# A nanobody against a Lactobacillaceae HxlR-type helix-turn-helix protein

The nanobody covered a largely helical surface of its target, an HTH hxlR-type domain-containing protein from Lactobacillaceae. This surface brought together an early helix and two near the C-terminus, with nonpolar side chains lying among lysines and glutamates. All structures and effects on binding described here were computed rather than measured.

Target sequence: MAIKKYHLGCNYVLSIISGKWKPSIICSLGLEEKRYGQLKKYIEAIYSHDVTDKVLSEQLNQLVHDQIVHRDSFPTIPPKVVYSLTPEGAKLKKILVSMSKFGEQLAESSDDDIELDYSAQDMLREIHTTN

Starting nanobody: QVQLQESGGGLVQAGGSLRLSCAASGSDIDDFIMGWYRQAPGKQRELVAVIYDDRTDYADSVKGRFTISRDNAKNTVYLQMDSLRPEDTAVYYCNARPILVFPQQYWGQGTQVTVSS

Co-folded model of the target and the binder:
């Protein structure tokens, strides 16, 4: 079996979350477990319908293989498959939350014009301006 | 899915104090913008206070009188209400919005606060 080599532990984590949908899959399942269709619908709501089944299922399966996502299969009619975070997946979600908070701080203080599609700080401003 | 349960409401004389609690389950409150809203009879629900990380903000009508806080170990958000006025009479609701920006809000069932003259 070939040894997989990474320079730092963070490089290994970055390889696990590498993929357009993987952070969104992890964060979505951290809110609640979902069937595939529910998860797809959730991701499409974020990204305006730019989600193919091929890419989404590949990335979802990679997260299952990496033991970040757990897949439960139930022999019902129709068959029921439910995805959830593993304990390690829940830890990784907390890291992603911290990364997002830091990214918002960096974007706010940057000399560049950094635009985030979603920002908790922008939501706070919007809440107050609608009053 | 996060579930929110408020407590601590009641009847209090003007000038008095109450502390509201919002116990969360199913998710960590650190993953949300947490807030308190209130709705008086015949009025629309209005923002009272929000907390995000270590940042807080308040409606002008409650600044200096109300304090929002949280205890991550207990997964609970608090609203300390001091110098209460009859116009603070309302149903108070706990609110959670995911910080990774899902267009979702989660609400508690509300707790009644009544301030008598």
């Amino acid at each position: 079996m070939a040894i997989k080599k990474y320079h730092l532990g963070c490089n290994y984590v970055l390889s696990i979350i590498s993929g357009k949908w993987k952070p969104s899959i992890i964060c979505s399942l951290g809110l609640e477990e979902k069937r595939y269709g529910q998860l797809k619908k959730y991701i499409e709501a974020i990204y305006s319908h730019d989600v193919t089944d091929k890419v989404l299922s590949e990335q979802l399966n990679q997260l299952v293989h990496d033991q970040i996502v757990h897949r439960d299969s139930f022999p019902t009619i129709p068959p029921k498959v439910v995805y959830s975070l593993t304990p390690e997946g829940a830890k990784l979600k907390k890291i992603l939350v911290s990364m997002s908070k830091f990214g918002e701080q960096l974007a706010e203080s940057s000399d560049d014009d950094i635009e985030l599609d979603y920002s908790a700080q922008d939501m706070l401003r919007e809440i107050h301006t609608t009053n | 899915q996060v579930q929110l349960q408020e407590s601590g409401g009641g009847l209090v004389q003007a000038g008095g104090s109450l502390r509201l609690s919002c116990a969360a389950s199913g998710s960590d409150i650190d993953d949300f913008i947490m807030g308190w809203y209130r709705q008086a009879p015949g009025k629309q629900r209005e923002l009272v206070a929000v907390i995000y990380d270590d940042r807080t903000d308040y409606a002008d009508s409650v600044k200096g009188r109300f304090t929002i806080s949280r205890d991550n170990a207990k997964n609970t958000v608090y609203l300390q209400m001091d110098s209460l006025r009859p116009e603070d009479t309302a149903v108070y609701y706990c609110n959670a919005r995911p910080i990774l920006v899902f267009p979702q809000q989660y609400w508690g069932q509300g707790t009644q606060v009544t301030v008598s003259s």

Numbering ran sequentially along each chain, without an antibody numbering scheme. Each mutant was made from, and compared with, the best design so far, called the template.

## 1. L100I

Leu100, in the binder's CDR3, rested against target Cys27 and Val97. L100I was predicted to be neutral for binding, and the template was kept. Isoleucine still touched Cys27 but no longer Val97. Rearranging the same nonpolar bulk apparently offered no advantage.

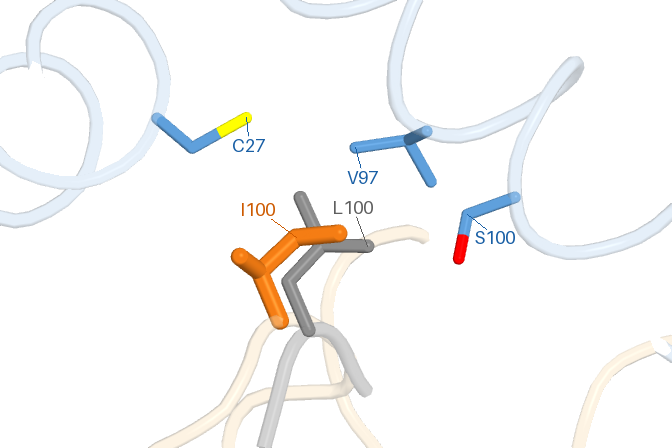
L100I beside target Cys27, Val97 and Ser100, with the old side chain gray, the new one orange and target residues blue. Only one of the repeated predictions is pictured each time, with dashes for its possible hydrogen bonds; the text goes by what most predictions agree on, which may be fewer bonds.

## 2. L100A

The same leucine, lying against target Cys27 and Val97, was trimmed to alanine. L100A improved the predicted grip and became the template. Alanine kept both contacts, binder Asp31 reached target Val97, and binder Arg70 was no longer close to the like-charged target Lys101. A smaller side chain may have let the nanobody settle more comfortably.

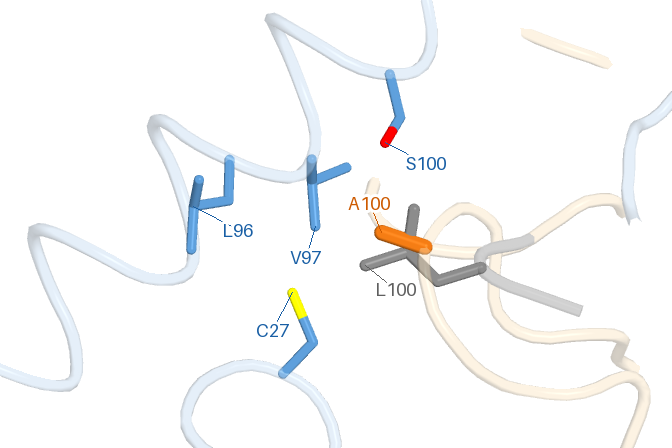
L100A with target Cys27, Leu96, Val97 and Ser100.

## 3. Y58L

Binder Tyr58, in CDR2, only grazed target Ile127 and His128. The modelled interface with Y58L was about as good as that of the template, which stayed in place. Leucine brushed the same residues, suggesting that this peripheral position contributed little either way.

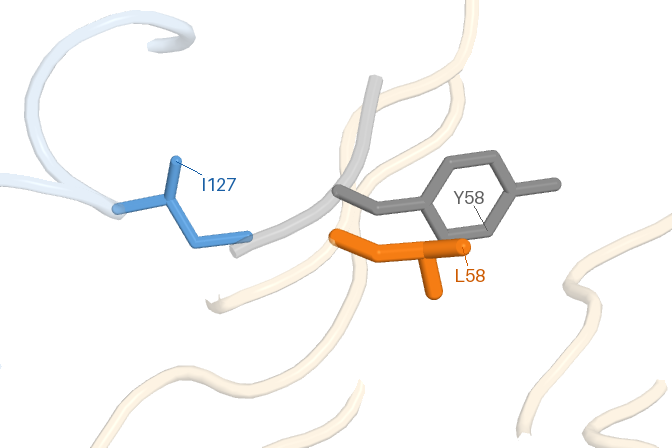
Y58L near target Ile127.

## 4. R97Q

Binder Arg97, in CDR3, lay against target Met123 and formed a salt bridge with Glu126. R97Q was predicted to be strongly detrimental and was dropped. Glutamine made only glancing contact with target Tyr118 and Met123. Being shorter and uncharged, it probably could replace neither arginine's packing nor its ion pair.

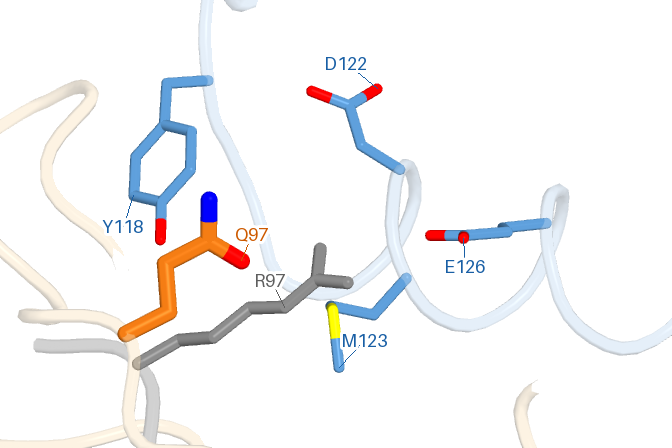
R97Q with target Tyr118, Asp122, Met123 and Glu126.

## 5. P98Y

Binder Pro98, in CDR3, sat against target Leu31. Adding P98Y loosened the computed grip, so proline stayed. Tyrosine touched target Cys27 and Leu31 and hydrogen-bonded to the Cys27 backbone. However, binder Asp31 and Ile99 lost target Val97, and binder Val101 traded target Leu31 for Ile46. The new contacts seemed to come at the price of a displaced loop.

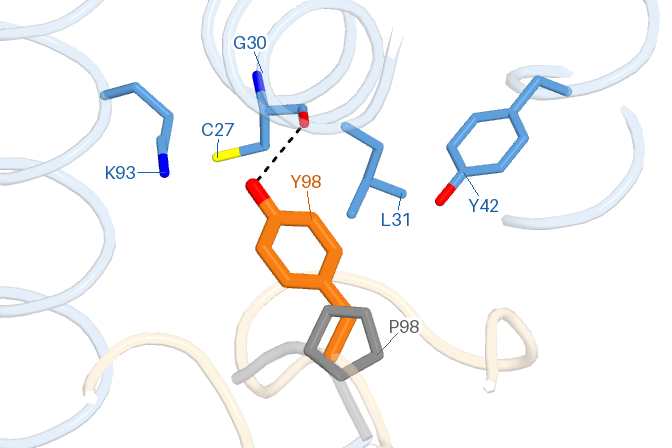
P98Y with target Cys27, Gly30, Leu31, Tyr42 and Lys93.

## 6. F32W

Binder Phe32, in CDR1, also leaned on target Leu31. With F32W the modelled interface was poorer, and the mutation was not kept. Tryptophan still reached Leu31, but binder Asp28 lost its salt bridge to target Lys94, and binder Asp30 lost its salt bridge and backbone hydrogen bond to target Lys101. The larger ring may have pushed CDR1's acidic residues out of position.

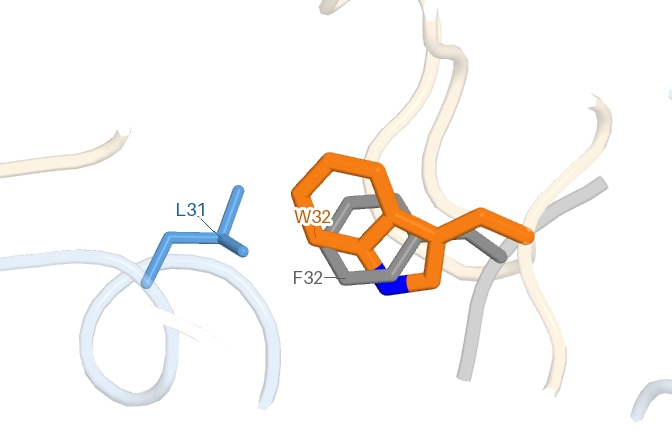
F32W beside target Leu31.

## 7. I99Q

Binder Ile99, in CDR3, packed against target Val97 and Lys101. I99Q was expected to harm binding severely and was discarded. The mutant could not be placed on the target with confidence, leaving no contacts to interpret. A polar amide was plausibly a poor match for valine and the hydrocarbon stem of lysine.

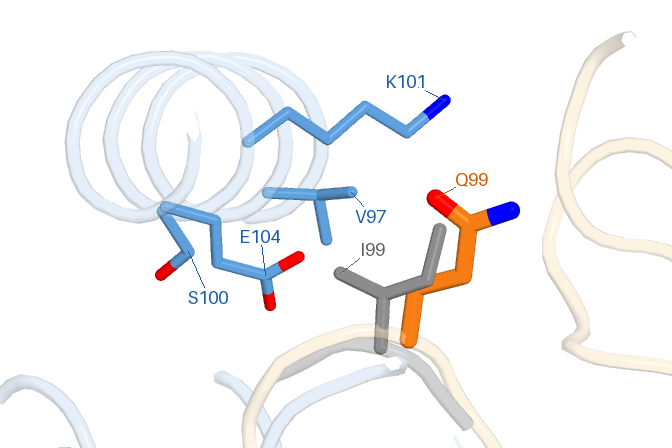
I99Q with target Val97, Ser100, Lys101 and Glu104.

## 8. A100Y

Binder Ala100 touched target Cys27 and Val97. Introducing A100Y weakened the predicted hold, and alanine remained. Tyrosine kept both contacts and added target Ser100, while binder Arg55 gained a hydrogen bond to target Gln121. But binder Arg97 lost its salt bridge to target Glu126, and binder Asp31 and Asp53 stopped packing against target Lys94 and Lys101, respectively. Bulk here probably shifted the wider interface.

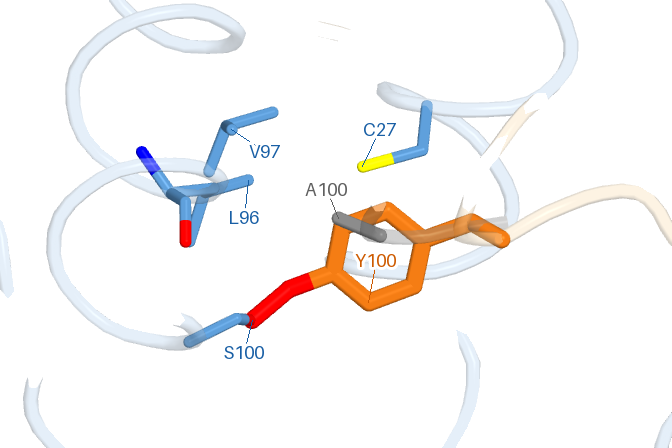
A100Y with target Cys27, Leu96, Val97 and Ser100.

## 9. P98S

Binder Pro98, the partner of target Leu31, was changed to serine. The computed interface was far worse with P98S, and the template stood. Serine made no consistent target contact. Binder Gln104 replaced Val101 on target Leu31, and binder Asp31 stopped packing against target Lys94. Together with the tyrosine result, this suggested that proline both supplied nonpolar contact and held CDR3 in shape.

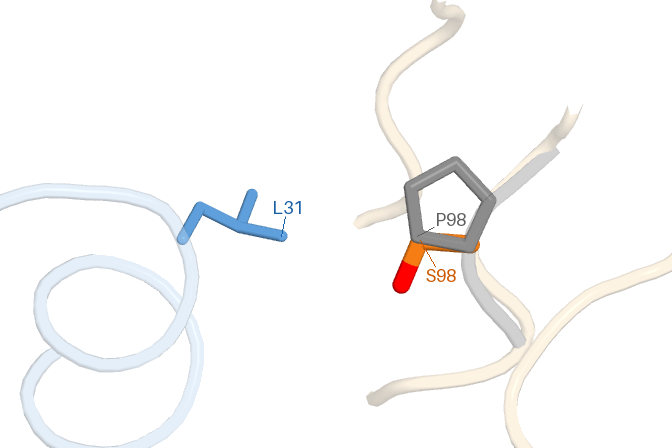
P98S beside target Leu31.

## 10. R97Y

Binder Arg97, which touched target Met123 and paired with Glu126, was replaced by tyrosine. R97Y was predicted to be detrimental and was set aside. The ring preserved the Met123 contact but not the salt bridge, and binder Asp57 lost target Ile127. The retained packing may explain why tyrosine cost less than glutamine.

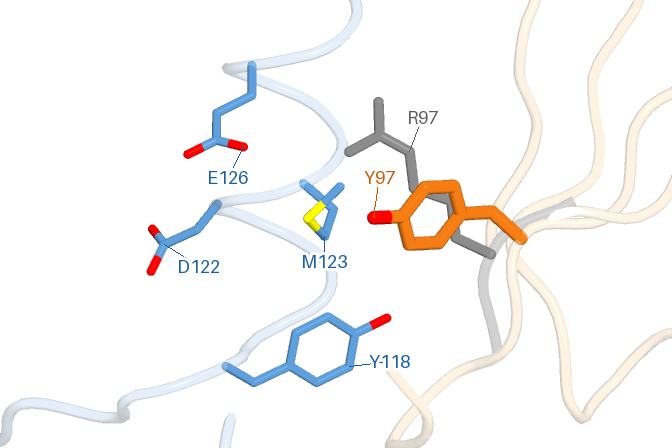
R97Y with target Tyr118, Asp122, Met123 and Glu126.

## 11. A100P

Binder Ala100, against target Cys27 and Val97, was exchanged for proline. A100P left the predicted grip essentially unchanged and was not adopted. Proline touched target Cys27 and Ser100. Binder Val101 moved from target Cys27 and Leu31 to Tyr118 and Ser119, while binder Phe102 took up Leu31. A compact residue seemed acceptable here even with the loop rearranged.

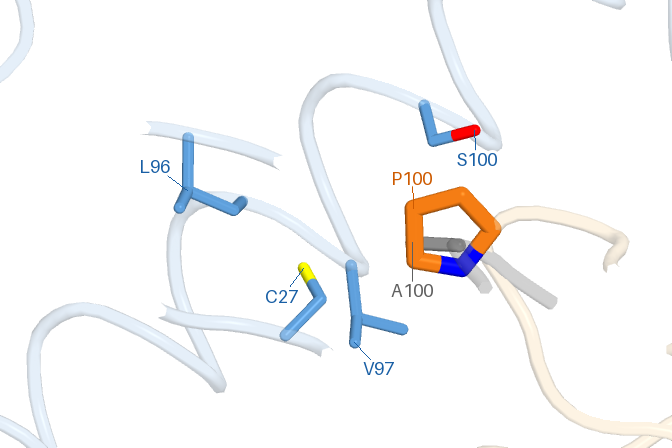
A100P with target Cys27, Leu96, Val97 and Ser100.

## 12. P103S

Binder Pro103, in CDR3, rested on target Tyr118. The modelled interface was better with P103S, which joined L100A in the template. Serine had no stable contact with the target, so the contacts did not explain the gain. Greater backbone freedom at this point in the loop was one possibility.

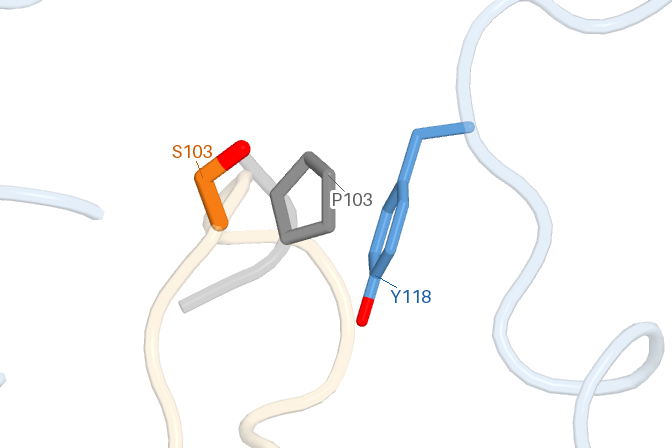
P103S near target Tyr118.

## 13. I99L

Binder Ile99, lying against target Val97 and Lys101, was swapped for its isomer. I99L was predicted to be highly detrimental and was not carried forward. Leucine touched the same residues, and binder Asp31 lost target Val97, too small a change to explain so large an effect. Since glutamine also fared badly, isoleucine's β-branched shape may have mattered beyond its hydrophobicity.

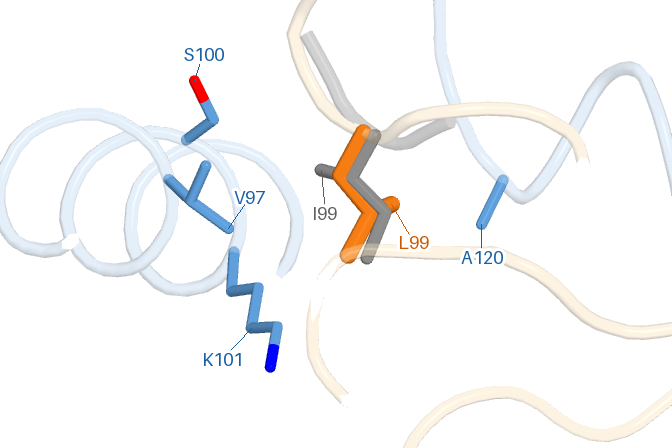
I99L with target Val97, Ser100, Lys101 and Ala120.

## 14. R97Y

R97Y was tried on the template now carrying P103S, where binder Arg97 still engaged target Met123 and Glu126. It loosened the predicted grip, and arginine was retained. Tyrosine packed against target Tyr118 and Met123, but the salt bridge was gone, as was the hydrogen bond from binder Tyr52 to target Glu104. Extra packing apparently did not compensate for the missing charge.

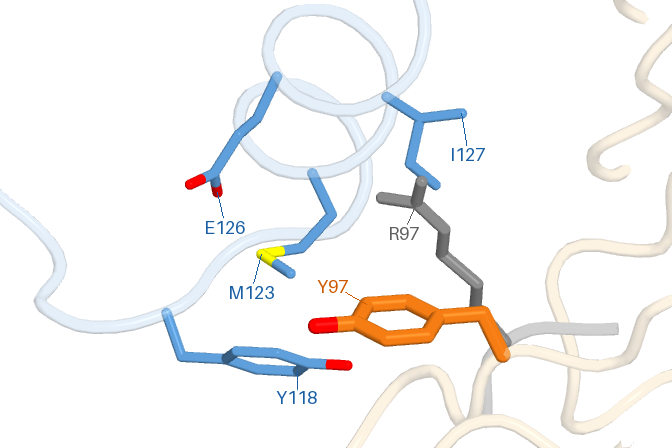
R97Y with target Tyr118, Met123, Glu126 and Ile127.

## 15. I33Y

Binder Ile33, in CDR1, contacted target Ala120 and Met123. I33Y gave a better computed interface and entered the template. Tyrosine kept both contacts, extended to target Glu104, Tyr118 and Ser119, and hydrogen-bonded to Glu104. Binder Asp57 shifted from target Ile127 to Leu124, which binder Val50 no longer touched. The ring probably filled available space while bringing its hydroxyl within reach of the glutamate.

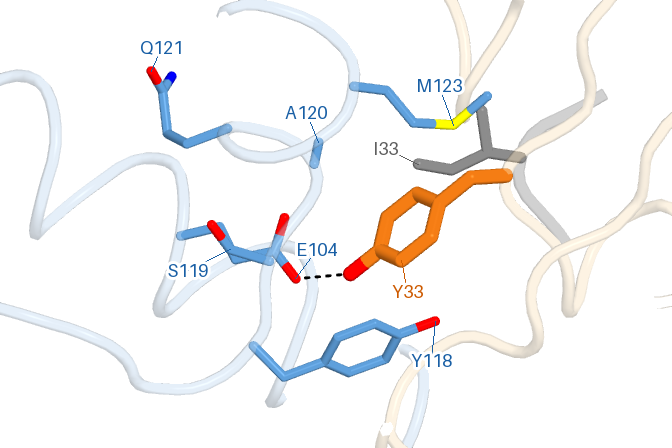
I33Y with target Glu104, Tyr118, Ser119, Ala120, Gln121 and Met123.

## The resulting design

The best design was I33Y/L100A/P103S. It was predicted to bind far better than the starting nanobody, and its interface was modelled with confidence.

Final nanobody: QVQLQESGGGLVQAGGSLRLSCAASGSDIDDFYMGWYRQAPGKQRELVAVIYDDRTDYADSVKGRFTISRDNAKNTVYLQMDSLRPEDTAVYYCNARPIAVFSQQYWGQGTQVTVSS

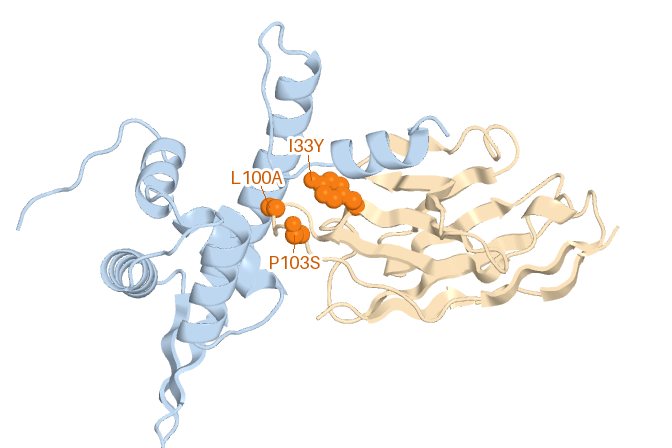
The final complex, with the target pale blue, the binder pale orange and the side chains that differ from the start as orange spheres.

## What this target wants from a binder

The predictions favored closely fitted nonpolar residues over target Cys27, Leu31 and Val97. On the binder, that meant Phe32, Pro98, Ile99 and a compact residue, alanine or proline, at 100. They also favored binder Arg97 opposite target Met123 and Glu126, and binder Tyr33 reaching across target Ala120 and Met123 toward Glu104. Serine was preferred to proline at binder position 103, while 58 accepted tyrosine or leucine.

Binder Asp28, Asp30, Asp31 and Asp53 formed salt bridges with the target's cluster of Lys93, Lys94 and Lys101, although these aspartates were never mutated to test their contribution.

The predictions argued against extra bulk at binder positions 32, 98 and 100, losing the charge at 97, serine at 98, and replacing Ile99 even with leucine. Added local contacts tended not to help when they came with the loss of established salt bridges.